Minibinder substitutions against a YbaK/aminoacyl-tRNA synthetase-associated domain-containing protein

The binder covers a surface of this YbaK/aminoacyl-tRNA synthetase-associated domain-containing protein that is built mostly from loops, with parts of strands and helices among them. Aliphatic and aromatic side chains lie there alongside charged ones. All structures and binding effects described here are inferred by computation, not observed in experiments.

Target sequence: MNTQDLYENNIKLLKSLNVQFKECTSEPVLSYETAEKVRKEFGLTGTESKSLFLKAKDGKYYMFVSVEGKRADFEKIKDKLGVKISVASQEELKSQTGCEPYCAIPFGYPKEITILIDPEIYNQQKFIFSPGPTEKTIEIAGKDVEIIFSALPNNKIRL

Starting binder, 65 residues: QKDKDSKKIEKKVLKQMKKDEKEIKKLKKELKKAKKEGDEKEVKKLKKKLYRVMARLNYLFQMFF

Co-folded model of the target and the binder:
């Protein structure tokens, strides 16, 4: 699985659920400065997603999905899972999900990856995320976030 | 503590982010010069390096902020 496959999985899912989305193409978004430029250029007003790829001591992989501006609470995650966790390596991110190093995404990767959901993602007016390629940015209505995550084949744990 | 003290980890992350910001500024300047001189091999090399550092900076920001 590569970033093109992730992109196709994202677009196919959005279309199959009849979720309206705004898709923007830009220079690679590799910094908060560039993300801000893209938001201004394309009139995006939503909240940016944040995803962290985690590995539990028992060898299971999790994608933590939250919003930018909210600090990850590793103690809460550990308490919820009942096992010690760490940030997975960038090599593991790429091999397990197809994401580029440092560029984890909220969905579209294999169903074997369990998603840890920060419920704050459901409280946004609009939601902005990467579908894999760093040149692509997607914005959707906040009401559609739960529709998307409910439809994913991945196991989901709400924090 | 299972990991190192959260304050100690945060300090290390902020220090690395500051280094990455400086490196990005330097690489952007070098890339502009290489483009002006028409050195396509150096442009390719600098873009790859810039991509890696920018991605790390964004990752560290997302992890802690």

The starting binder cannot be placed reliably on the target. Each variant is made from the incumbent, the best design so far, and compared with it.

F64->L, near the end of the binder's second helix, is predicted to be helpful. The binder now settles into a defined position, with L64 just grazing target R71. The smaller side chain may be easier to accommodate, although so light a contact explains little. This variant becomes the incumbent.

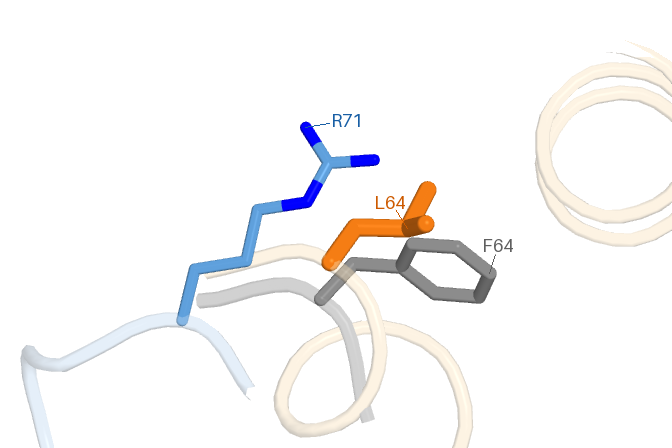
F64->L beside target R71, with the old side chain in gray, the new one in orange and target residues in blue. Only one of the repeated predictions is pictured each time, with dashes for its possible hydrogen bonds; some don't hold up in repeat predictions, and the text doesn't count them.

With E10->D in the first helix, the binder is predicted to bind more tightly. Both acids form a salt bridge with target R71. Elsewhere, binder Y51 gains a hydrogen bond to target T134 and binder R52 comes to rest against target Y102, so the shorter acid may hold its bridge in a way that seats the second helix better. D10 is kept.

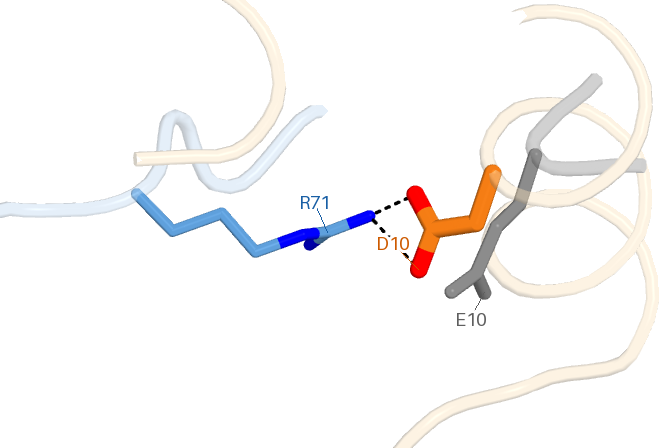
E10->D and target R71.

R56->S, in the second helix, is predicted to be harmful. Serine still meets target Y102, as arginine does, but binder Y51 loses its hydrogen bond to target T134 and binder M54 leaves target L30. Merely touching Y102 appears not to be enough, and R56 stays.

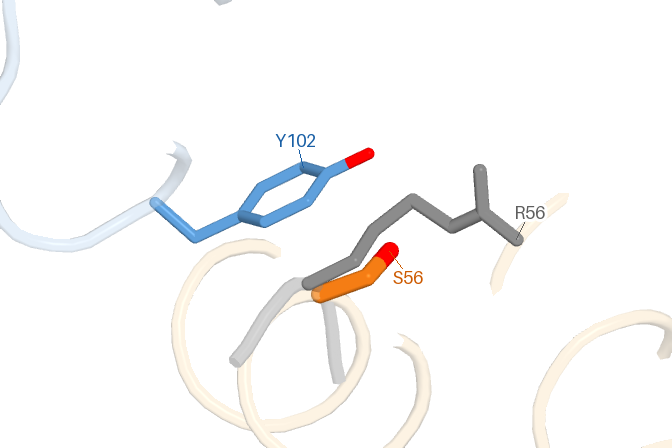
R56->S and target Y102.

A variant combining Y51->H, R52->K, R56->K and L64->A is predicted to bind more weakly. H51 keeps tyrosine's contact with target L30 but not those with P28 and T134. K52 only brushes target Y102, where arginine lies against both P101 and Y102, while K56 retains its Y102 contact. Binder A64 and F65 gain backbone hydrogen bonds to target R71, but F65 loses one to G69 and binder M54 parts from L30. The thinner coverage of the target loops may be the cost, though no one substitution can be blamed. The set is dropped.

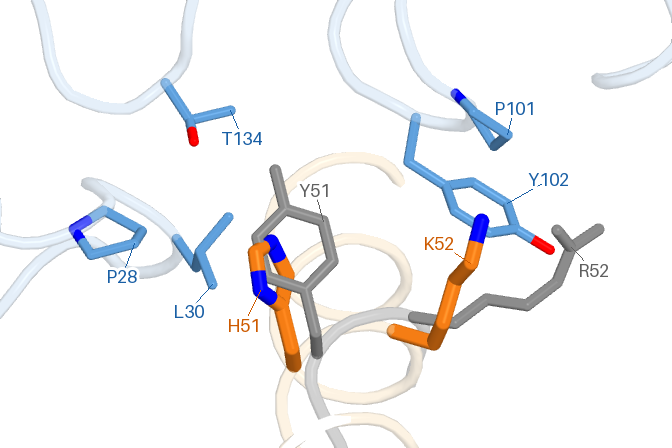
Y51->H and R52->K with target P28, L30, P101, Y102 and T134.

R52->K together with Y59->L is predicted to be damaging. Lysine again gives up target P101 and most of its contact with Y102. Binder Y59 reaches across target L52, V87 and Y102 and hydrogen-bonds to the backbone of F53, whereas leucine holds only Y102. Either loss could account for the outcome, and the incumbent stands.

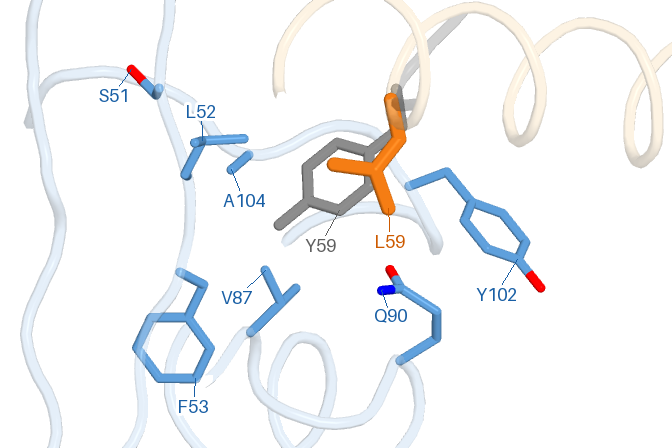
Y59->L among target L52, F53, V87, Y102 and their neighbors.

The R56->Y variant is predicted to bind much more weakly. Arginine lies against target Y102, but with tyrosine the binder has no dependable placement at all. A rigid ring may not fit where a flexible, charged chain does. The substitution is discarded.

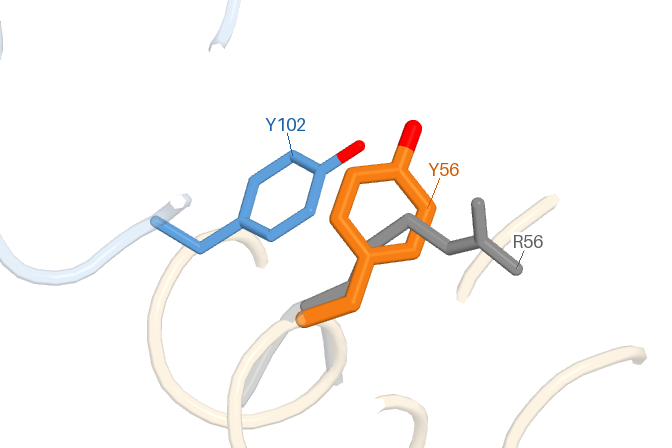
R56->Y and target Y102.

At the binder's C-terminus, F65->G is predicted to be harmful. The backbone hydrogen bonds to target G69 and K70 survive, yet binder Y51 loses its bond to target T134, Y59 its bond to target F53, and M63 its contact with target V87. Glycine's flexibility may loosen the end of the helix and disturb the residues before it. F65 remains in the incumbent.

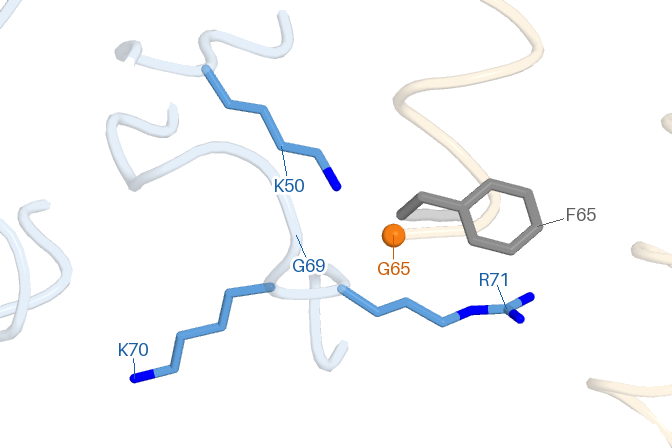
F65->G with target K50, G69, K70 and R71.

Q62->A, in the second helix, is predicted to weaken binding. Alanine preserves both the backbone hydrogen bond to target K50 and the contact with that residue. The only loss is the distant bond from binder Y51 to target T134, so the local contacts do not explain the result. Glutamine is retained.

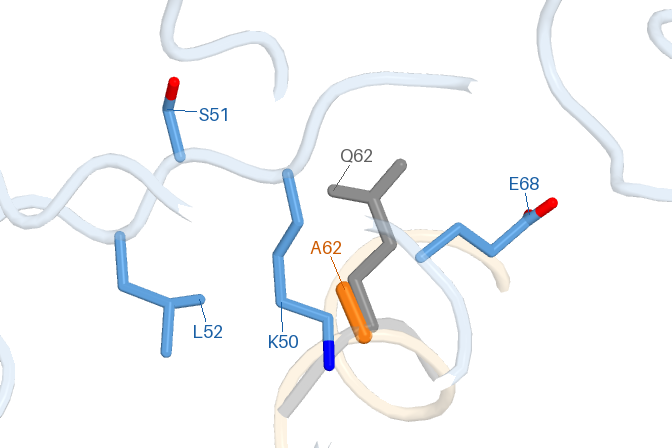
Q62->A with target K50, S51, L52 and E68.

The pair D3->E and M63->I is predicted to be advantageous. Neither acid at position 3, in the N-terminal loop, makes lasting contact with the target. I63 keeps methionine's contacts with target L52 and V87 and adds F74, although binder R52 moves off target Y102. A branched hydrophobic side chain plausibly suits this nonpolar cluster, but its effect is not separated from that of E3. Both are carried forward.

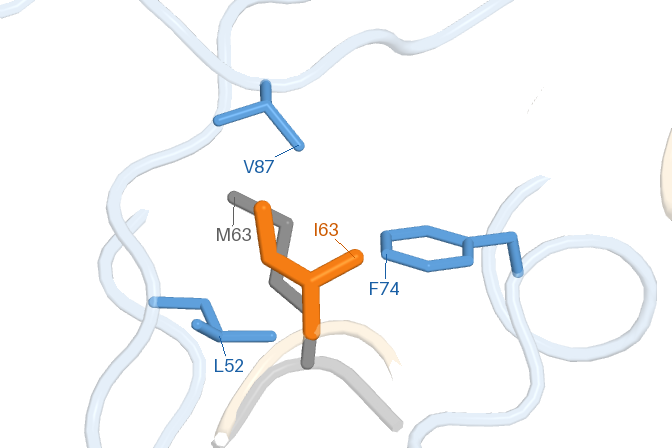
M63->I with target L52, F74 and V87.

R56->V is predicted to be very damaging. Valine still touches target Y102, but binder Y51 loses its hydrogen bond to target T134 and binder Y59 loses target L52. Valine lacks arginine's reach and charge and favors helices less, any of which might unsettle this segment. The incumbent is unchanged.

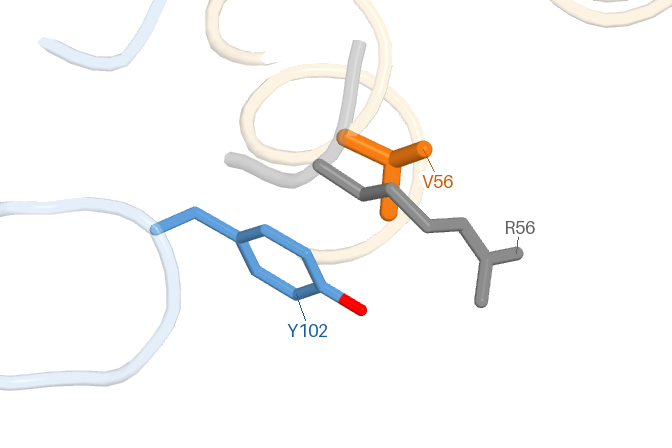
R56->V and target Y102.

With E3->S, M54->Q, F61->L and F65->H, the binder is predicted to bind more tightly. S3 touches and hydrogen-bonds to target E75, which glutamate at that position would tend to repel. Q54 and L61 take over their predecessors' contacts with target L30 and Y32, respectively. H65 keeps the backbone bond to target K50, while its backbone pairing shifts from G69 and K70 to R71. Binder Y51 gains a hydrogen bond to target E100, and binder K2 leaves E75 to sit near the like charge of R71. The new hydrogen bonds may outweigh that repulsion, but the credit belongs to the set, which becomes the incumbent.

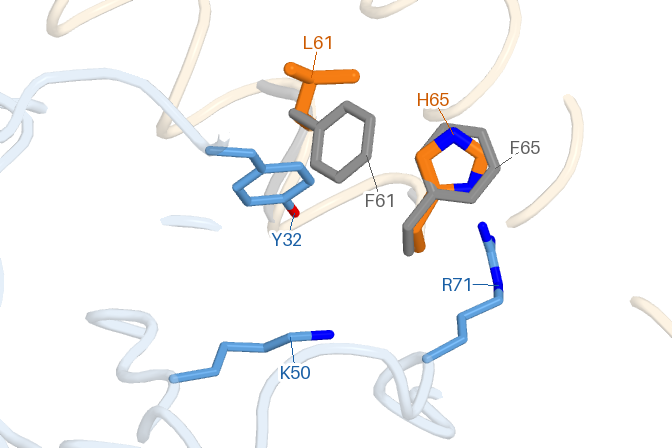
F65->H and F61->L with target Y32, K50 and R71.

Making D5->Y, Q62->M, I63->E and L64->Y at once is predicted to be severely harmful. In the incumbent, D5 forms a salt bridge with target K84, Q62 and L64 use their backbones to bond to target K50 and R71, and I63 rests on target V87. The variant has no reliable bound arrangement. Putting a charge against the nonpolar cluster and returning a ring to position 64 are plausible causes, but neither is isolated. None of these substitutions is kept.

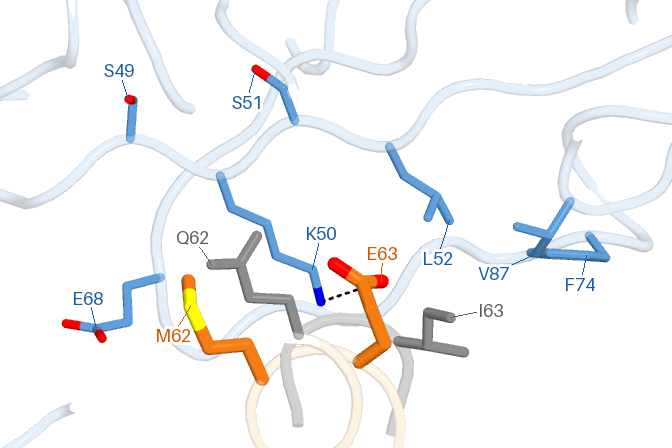
Q62->M and I63->E with target K50, L52, E68, F74, V87 and nearby residues.

The Y51->R variant is predicted to bind more weakly. Tyrosine lies against target P28 and L30 and hydrogen-bonds to E100 and T134, while arginine keeps only L30. Binder A55 gains contact with L30 and N58 bonds to the backbone of target Y32, but binder Q54 loses L30 and H65 loses its bond to target K50. The site seems to prefer a ring tipped with a hydroxyl, and Y51 stays.

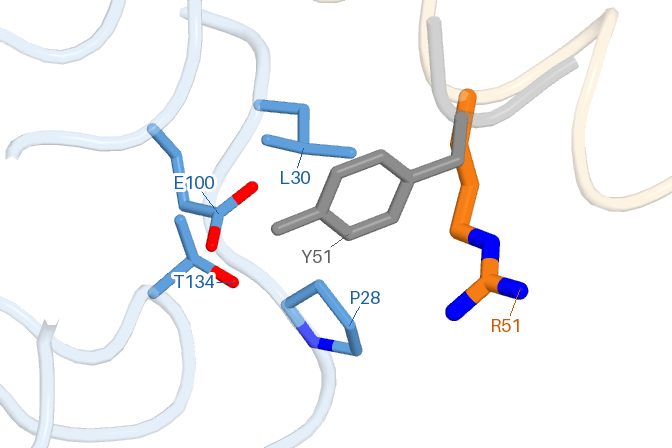
Y51->R with target P28, L30, E100 and T134.

R56->K, this time alone, is predicted to be damaging. Lysine keeps the positive charge and the contact with target Y102, so the contacts offer no explanation. Since serine, tyrosine and valine also fall short, arginine's long chain and flat guanidinium group may be what suits this position. R56 is retained.

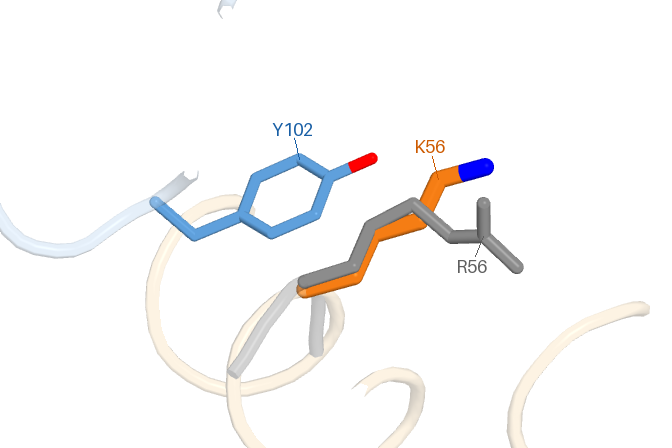
R56->K and target Y102.

Y59->F is predicted to be tolerated, with essentially no change in binding. Phenylalanine keeps target V87 and Y102 but gives up L52, Q90 and the hydrogen bond to the F53 backbone, and binder I63 slips off V87. That these losses cost so little suggests the hydroxyl is dispensable. With no gain, the incumbent keeps Y59.

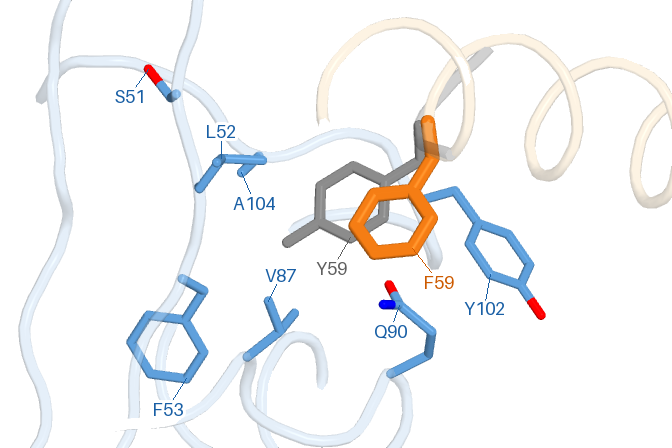
Y59->F among target L52, F53, V87, Q90, Y102 and their neighbors.

N58->L, in the second helix, is predicted to be helpful. Asparagine touches only target L30, whereas leucine extends along L30, S31 and Y32. Binder Q62 gains contact with target E68, and H65 loses its backbone bond to target K50. Leucine probably covers this largely nonpolar stretch better, and it also favors a helix more than asparagine does. The substitution is kept.

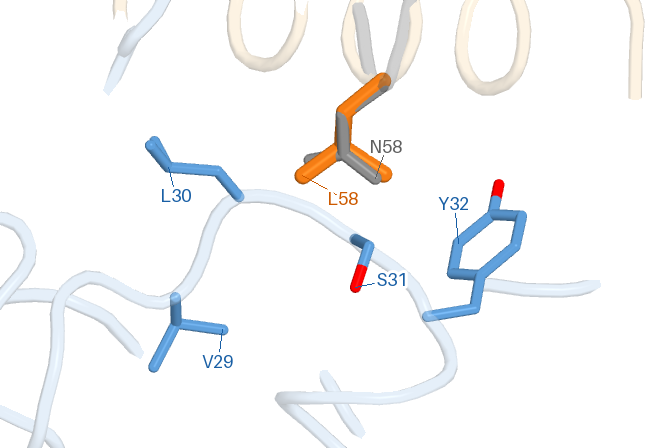
N58->L with target V29, L30, S31 and Y32.

The N58->L variant is the best design overall. It has a confidently modeled interface and is predicted to bind far more tightly than the starting binder.

Final binder: QKSKDSKKIDKKVLKQMKKDEKEIKKLKKELKKAKKEGDEKEVKKLKKKLYRVQARLLYLLQILH

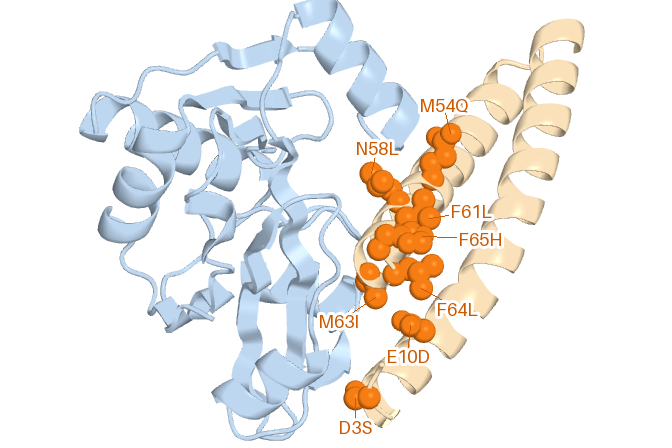
The final complex, with the target in pale blue, the binder in pale orange and side chains that differ from the start as orange spheres.

The predictions favor an interface carried mainly by the binder's second helix. Position 51 suits tyrosine, which covers target P28 and L30 while bonding to E100 and T134. Position 56 suits arginine against target Y102. Leucine at 58 runs along target L30 to Y32, flanked by binder Q54 and L61. Position 59 takes either tyrosine or phenylalanine against target V87 and Y102, and a hydrophobic residue such as isoleucine at 63 meets target L52, F74 and V87. Glutamine is favored over alanine at 62, beside target K50 and E68.

Target R71 draws both ends of the binder together: D10 forms a salt bridge with it, S6 a hydrogen bond, and the backbones of L64 and H65 further hydrogen bonds. Binder I9 rests on target F74, and the small, neutral S3 lies by target E75.

The predictions argue against replacing R56, even with lysine, and against arginine at 51, phenylalanine at 64 and glycine at 65. An acid at 63, tyrosine at 64, histidine at 51, lysine at 52 and leucine at 59 also warrant caution, although each appears only in combination with other substitutions.